Engineer: The target is a TOBE domain-containing protein from Hyphomicrobiales: PQYPNPAAFLCPCHRVPATSRHGRIETALGAFSARLDLPEGARAFACIRPQALILSRRGEGVAGLVVGCSFLGEIEQLSIRVEGVPDLLRLRTTGRVDVRSGEGISLSVDPEGVLVFAAE

The starting antibody Fv, numbered sequentially along each chain, is: VH: QVQLVQSGAEVKKPGSSVKVSCKASGGTLSRAAISWVRQAPGQGLEWMGGIFPTFDVINYAQKFQGRVTITADESTSTAYMELSSLRSEDTAVYYCARGGGPDDGTTVYNYRGSDIWGQGTTVTVSS VL: QSALTQPASVSASPGQSITISCTGTSSDGGGLGFVSWYQQHPGKAPKLLIFDVSNRPSGVSHRFSGSKSGNTASLTISGLQAEDEADYYCSSLDIDAGTVFGTGTKVTVL

A model of the two together, with the target as the first chain:
């Protein structure tokens, strides 16, 4: 009776480890509200759409390390390593950004692009 | 305010293992990365690995992959580092350190460096 | 296990300014993604001085400043004082392995 159930979907989003704490869902990318009431300490996943990852002003977000850049015509996609997130994150921007592999960036997450799943 | 208190000094034989504890006092380990850093006599700092206890996400330095195990127990606010197959060159002071942002429950900031360090645990490996 | 390169030692008289460099391996991921600087007095744990290139934590003297240009970060200590005599380490995130520390610089106040 978990809802949403990730087994029911192919999700083109980033799955990020999460834990329920103090009525919120904590991740290495921030804490989010969730519709799903989870017990304190329960493991979860945050499913974060790539477009919810936003470059932010330095010091106003989570530090990420750029490991790759791809220009896809109208957008640029950055592959980003964030401490505490096992998988690389893909962040997309309109137009090119002047960022290279090995450089640090700051990012934030639009909470409207986050879905939470219980992990069991 | 938050302090990291480590277990006491140890003398070990080659081939054995050591497990060092790091307990948060006056706070918790949540919302922060806990790193393990060692320093051999007269030498520099060497990162061994780290853990985000809240998420059980662990990273190890390549040099120590296979010999080091890092764990944490949030109920006791204690992180652990275990190093196996000890050799004389493992003689060092072992530090735990906390990274991350303000303890306000909203955001984990991983770019702030390691702002709180344990007192260090001396491990001596000798026959 | 490749460390960031720092000069082994730097010395100056009280009141002078010094700069300690921290150089990553070229552009292949030994770079300077997020640079921190630590001060370590003998027998003590390191103390964070600078994070994210140029930010000072609360309680750290404004005499310490950081900067970065290309693949080199710098820590500047202005108005050098006797208590600044210590070892200094830079660190940065590495693409492959988390945190990398510099080789360390001993600062001597003459």
């Amino acid at each position: 009776p978990q809802y949403p159930n990730p087994a029911a979907f192919l999700c083109p989003c980033h799955r990020v480890p999460a834990t329920s704490r103090h009525g919120r869902i904590e991740t290495a990318l921030g804490a989010f509200s969730a519709r799903l009431d989870l017990p304190e300490g329960a493991r979860a996943f945050a499913c974060i759409r790539p477009q919810a990852l936003i470059l932010s002003r330095r010091g106003e977000g989570v530090a990420g390390l750029v490991v790759g850049c791809s220009f896809l015509g109208e957008i640029e996609q950055l592959s980003i390593r964030v401490e505490g997130v096992p998988d690389l994150l893909r962040l997309r921007t309109t137009g090119r950004v002047d960022v290279r592999s090995g450089e640090g960036i700051s990012l934030s997450v639009d909470p409207e692009g986050v879905l939470v799943f219980a992990a069991e | 305010q938050v302090q990291l208190v480590q277990s006491g000094a140890e003398v070990k034989k080659p081939g054995s293992s050591v497990k060092v504890s790091c307990k948060a006092s006056g706070g918790t380990l949540s919302r922060a990365a806990i790193s393990w850093v060692r320093q051999a006599p007269g030498q520099g700092l060497e990162w061994m690995g780290g853990i985000f206890p809240t998420f059980d996400v662990i990273n190890y330095a390549q040099k120590f992959q296979g010999r080091v195990t890092i764990t944490a127990d949030e109920s006791t606010s204690t992180a652990y580092m275990e190093l196996s197959s000890l050799r004389s060159e493992d003689t060092a002071v072992y530090y735990c350190a906390r990274g991350g942002g303000p303890d306000d429950g909203t955001t984990v900031y991983n770019y702030r460096g390691s702002d709180i360090w344990g007192q260090g645990t001396t491990v001596t490996v000798s026959s | 296990q490749s460390a960031l390169t720092q000069p082994a030692s730097v010395s100056a008289s009280p009141g002078q300014s010094i700069t300690i460099s921290c150089t990553g391996t070229s552009s292949d991921g030994g770079g300077l993604g997020f640079v921190s600087w630590y001060q370590q007095h003998p027998g003590k744990a390191p103390k964070l001085l600078i994070f994210d290139v140029s930010n000072r934590p609360s309680g750290v003297s404004h005499r310490f400043s950081g900067s970065k240009s290309g693949n080199t970060a710098s820590l500047t200590i202005s108005g050098l004082q006797a208590e600044d005599e210590a070892d200094y380490y830079c660190s940065s995130l590495d693409i492959d392995a988390g945190t990398v520390f510099g080789t360390g610089t001993k600062v001597t106040v003459l």

Analyst: All structures and binding effects here are predicted by computation rather than measured in a laboratory.

Engineer: What does light G98P, in CDR-L3, do?

Analyst: It is predicted to be strongly deleterious, leaving no reliable binding pose. G98 has no lasting contact with the target, so contacts don't explain this. Proline may restrict a loop that needs glycine's flexibility.

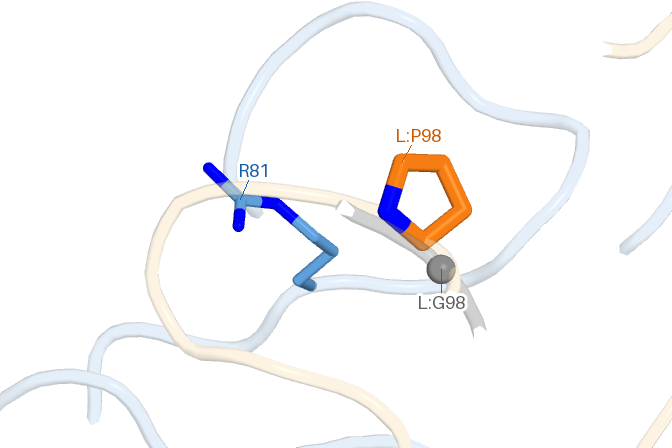
Light G98P is shown with target R81, with the old side chain gray, the new one orange and target residues blue. Only one of the repeated predictions is pictured each time, with dashes for its possible hydrogen bonds; the text follows the consensus of the predictions, so the two can differ.

Engineer: And light G33L, in CDR-L1?

Analyst: That design is expected to be a much weaker binder than the baseline, still the starting design. G33 makes a backbone hydrogen bond with target R58, and with leucine the antibody cannot be placed confidently. A branched side chain may crowd this close approach.

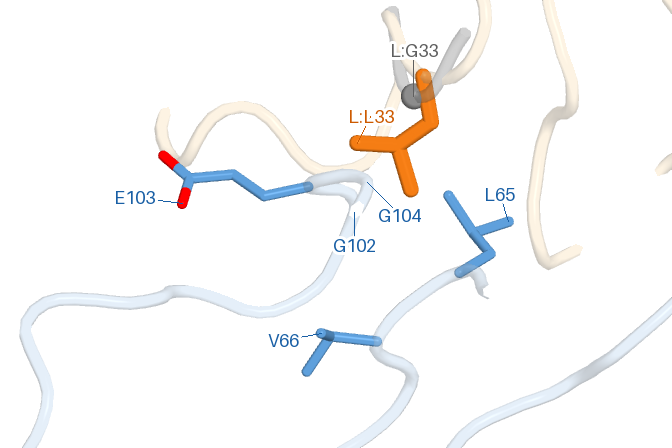
Light G33L is laid onto the earlier pose beside target L65, V66 and G102 to G104.

Engineer: How about heavy V57M with heavy T106Q?

Analyst: The pair is predicted to be highly deleterious. V57 in CDR-H2 rests against target P17, G84 and P86, while T106 in CDR-H3 only grazes R24, G30 and A31. No dependable pose remains. Methionine may be too long for valine's niche, but the two effects cannot be separated.

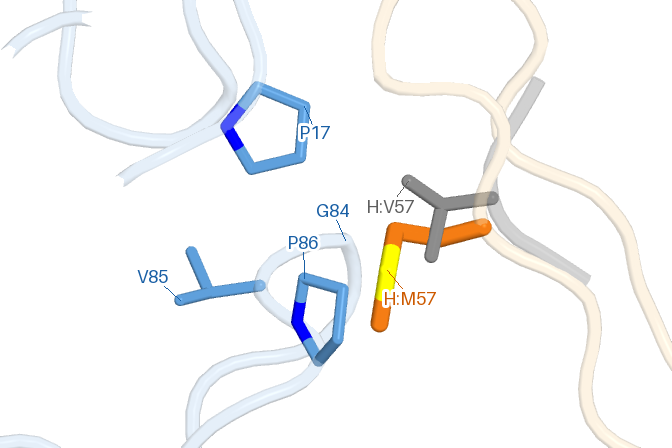
Heavy V57M is laid onto the earlier pose beside target P17, G84, V85 and P86.

Engineer: What about heavy F52W plus light L32W?

Analyst: Expect a far weaker binder, with no trustworthy pose. Heavy F52 in CDR-H2 lies against the target's E83–G84 loop, and light L32 in CDR-L1 just brushes G102. Either bulky tryptophan could be hard to accommodate.

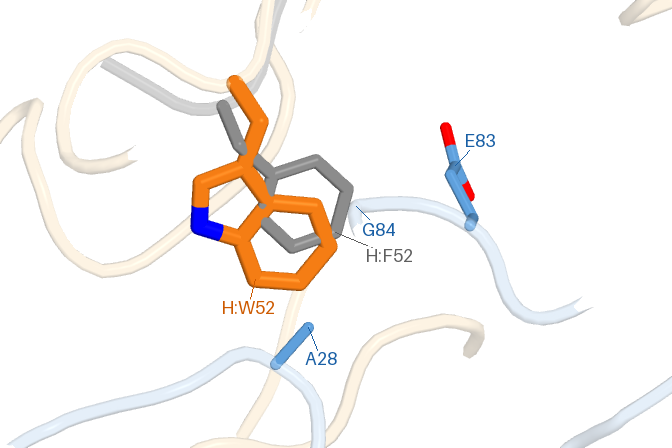
Heavy F52W is shown with target A28, E83 and G84.

Engineer: Suppose we pair heavy F52Y with light I95F.

Analyst: This is predicted to be severely deleterious, and the binding mode becomes uncertain. Tyrosine adds a hydroxyl to the ring beside target E83. In CDR-L3, phenylalanine replaces an isoleucine nestled against target L65, V67 and G102, where a rigid ring may fit poorly. This design alone cannot assign the blame.

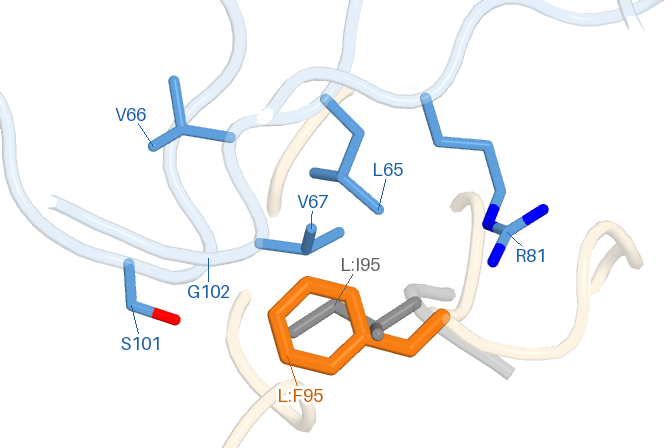
Light I95F is shown with target L65, V66, V67, R81, S101 and G102.

Engineer: How does heavy G105N with light D52N fare?

Analyst: It is expected to be a much weaker binder and yields no convincing pose. Heavy G105 in CDR-H3 only skims target R24, but light D52 in CDR-L2 forms a salt bridge with R58. Removing that charge is a plausible cause, though losing glycine could also disturb CDR-H3.

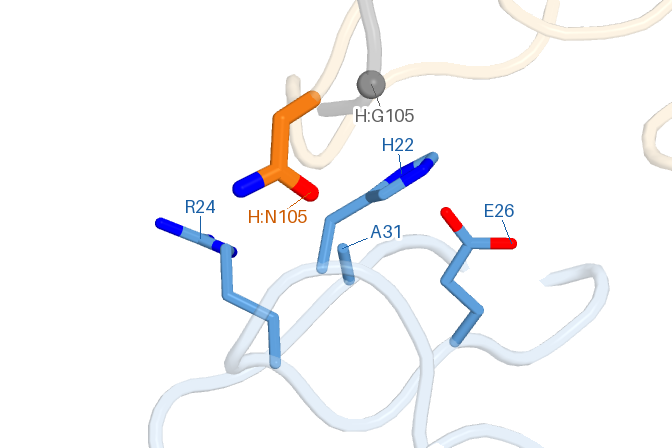
Heavy G105N is shown with target H22, R24, E26 and A31.

Engineer: And heavy S30W with heavy Y111F?

Analyst: Together they are predicted to be neutral. In CDR-H1, tryptophan leans on target R21, which serine hardly reaches. In CDR-H3, Y111 only brushes target A63, whereas phenylalanine settles against A63, G64, V82 and E83. Light L93 also meets target L65. The added contact brings no clear gain, so the baseline stays.

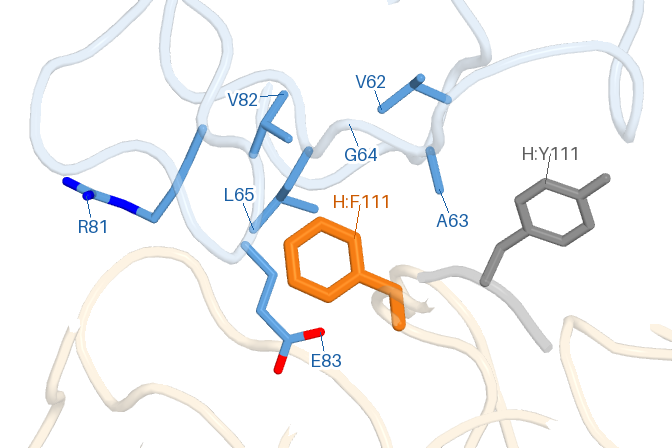
Heavy Y111F is shown with target V62 to L65 and R81 to E83.

Engineer: What happens with heavy R31S and light L32F?

Analyst: This combination is predicted to be neutral, and it is not kept. In CDR-H1, heavy R31's salt bridge to target E26 becomes a serine hydrogen bond, and heavy S30 gains one to R21, perhaps compensating. Light F32 grazes target G102 just as leucine does.

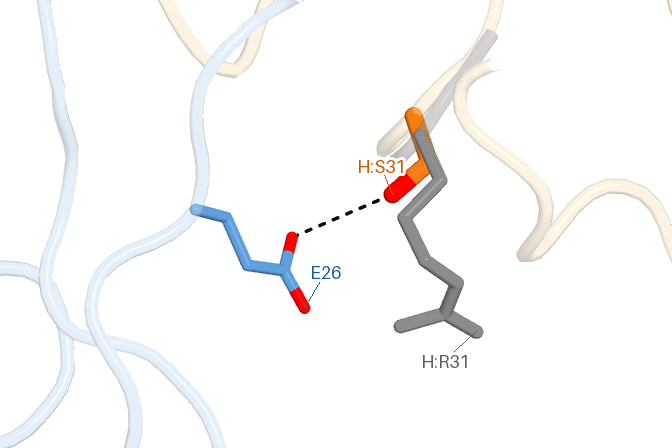
Heavy R31S is shown with target E26.

Engineer: What about heavy F52N with heavy Y111N?

Analyst: The prediction is strongly deleterious, with no reliable pose. Small polar amides replace the ring against target E83 and G84 and the ring near A63. Lost packing surface is a likely reason, though either position could be responsible.

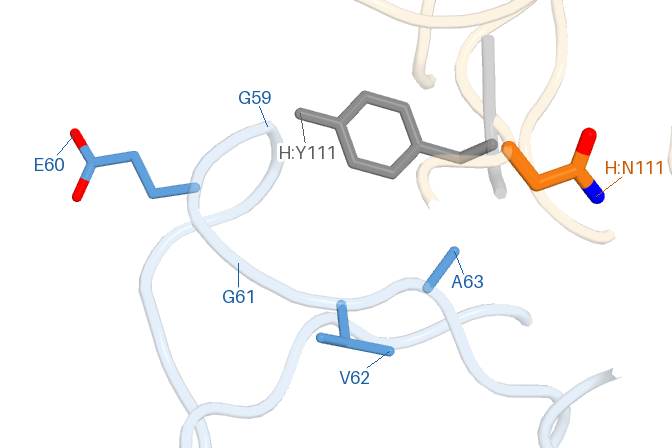
Heavy Y111N is shown with target G59 to A63.

Engineer: And heavy F52Y with heavy T106L?

Analyst: That is predicted to be neutral, leaving the baseline in place. Y52 keeps the packing against target E83 and G84 and adds a hydrogen bond to E83, while L106 loses threonine's faint contacts. Since tyrosine is tolerated here, light I95F becomes the likelier culprit in the earlier pairing.

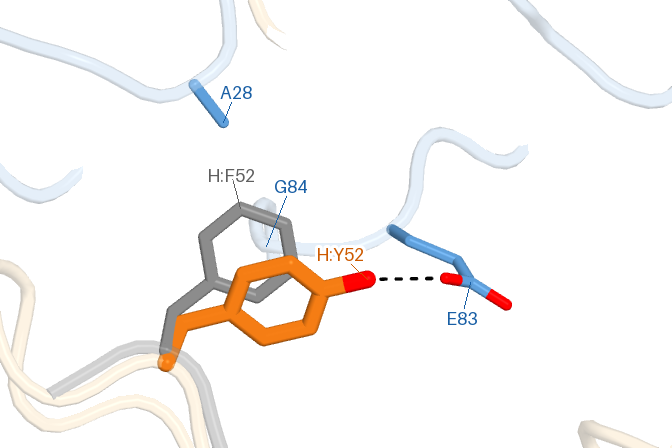
Heavy F52Y is shown with target A28, E83 and G84.

Engineer: How about heavy F52L with heavy Y111F?

Analyst: It is expected to be a far weaker binder, without a credible pose. Y111F is tolerated alongside heavy S30W, so suspicion falls on F52L. Leucine is hydrophobic too, which suggests that the target's E83–G84 loop needs a flat ring against it.

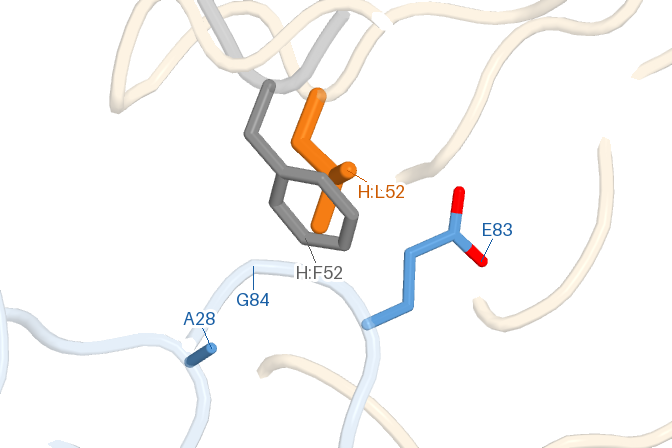
Heavy F52L is shown with target A28, E83 and G84.

Engineer: What does heavy T107F do alone?

Analyst: It is predicted to be beneficial and becomes the baseline. T107 in CDR-H3 lightly touches target G30, and phenylalanine makes no persistent contact, so its own contacts don't explain the gain. Neighboring heavy V108 now rests on G30, hinting that the loop sits differently.

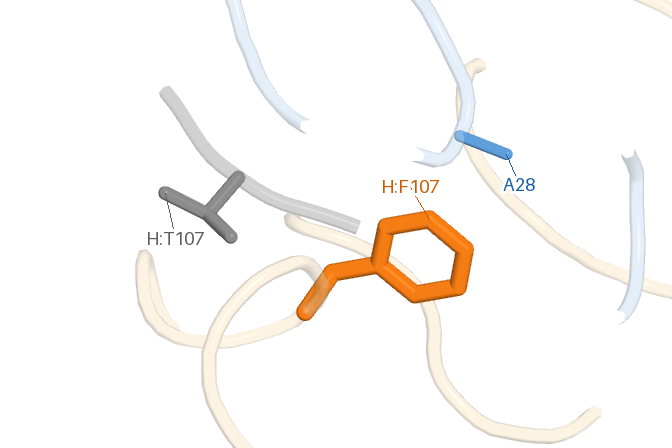
Heavy T107F is shown with target A28, with the old binder laid onto the new pose.

Engineer: On that baseline, what about heavy A33S with heavy Y109R?

Analyst: This design is expected to be a stronger binder, and both substitutions carry forward. In CDR-H1, A33 has no stable contact, but serine hydrogen-bonds to target E83. In CDR-H3, Y109 only skims target V62, whereas arginine lies along E83 and hydrogen-bonds to the backbone of A28 and E83.

The pose shifts: heavy N110 gains a backbone hydrogen bond with E83, while heavy T54 lets go of target T19 and heavy V108 leaves G30. Hydrogen-bond donors around this acidic loop probably outweigh those losses, but neither substitution can be credited alone.

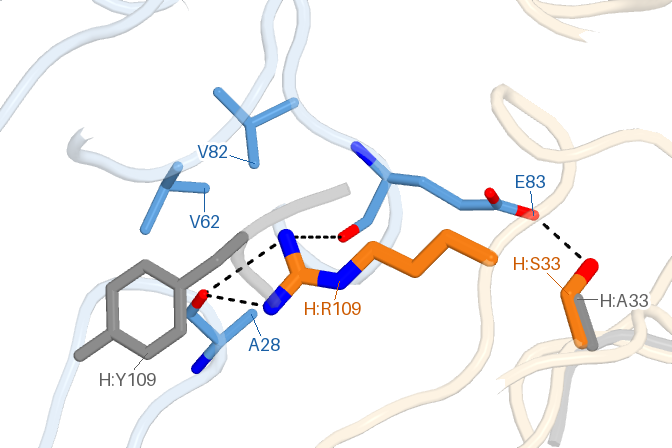
Heavy Y109R and A33S are shown with target A28, V62, V82 and E83, with the old binder laid onto the new pose.

Engineer: And heavy N110G with light I95L?

Analyst: The pair is predicted to be deleterious, so the baseline holds. Heavy G110 loses the backbone hydrogen bond with target E83, only brushing it and A63. Light L95 keeps target G102, trades V67 for L65 and gains a backbone hydrogen bond with R81, while light G33 bonds with R58. A looser hold on E83 may outweigh these gains, though leucine could contribute.

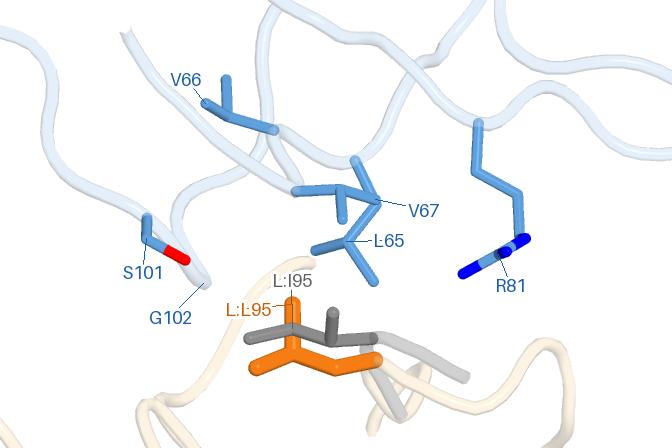
Light I95L is shown with target L65, V66, V67, R81, S101 and G102.

Engineer: Which design is best overall?

Analyst: The one carrying heavy A33S, T107F and Y109R. It is expected to be a much stronger binder than the start, with moderate confidence in its interface. Its sequence is: VH: QVQLVQSGAEVKKPGSSVKVSCKASGGTLSRASISWVRQAPGQGLEWMGGIFPTFDVINYAQKFQGRVTITADESTSTAYMELSSLRSEDTAVYYCARGGGPDDGTFVRNYRGSDIWGQGTTVTVSS VL: QSALTQPASVSASPGQSITISCTGTSSDGGGLGFVSWYQQHPGKAPKLLIFDVSNRPSGVSHRFSGSKSGNTASLTISGLQAEDEADYYCSSLDIDAGTVFGTGTKVTVL

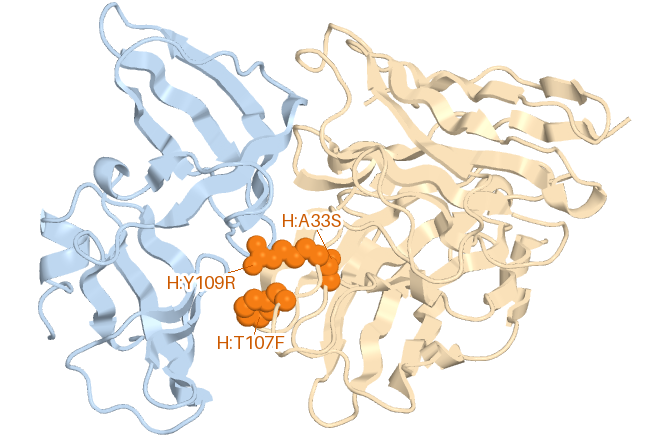
The whole final complex shows the target in pale blue, the binder in pale orange and the changed side chains as orange spheres.

Engineer: So what does this target want from a binder?

Analyst: The predictions favor surrounding target E83 with hydrogen bonds from heavy S33, R109 and N110, with phenylalanine or tyrosine at heavy 52 against E83 and G84. They support keeping compact heavy V57 beside G84 and P86, and phenylalanine at heavy 107, which meets E26 in the final pose. Heavy 31 can engage E26 through arginine or serine. Heavy F55 covers P17, A18 and E26 to A28, and light F34 covers A63, G64 and G104, though neither is varied.

Elsewhere on the light chain, they favor an acidic D52 facing target R58, isoleucine at 95 against V67 and G102, and glycine at 33 and 98. They argue against light G33L and G98P and, less certainly because the evidence comes from pairs, against a ring at light 95, an uncharged light 52, or leucine, asparagine or tryptophan at heavy 52.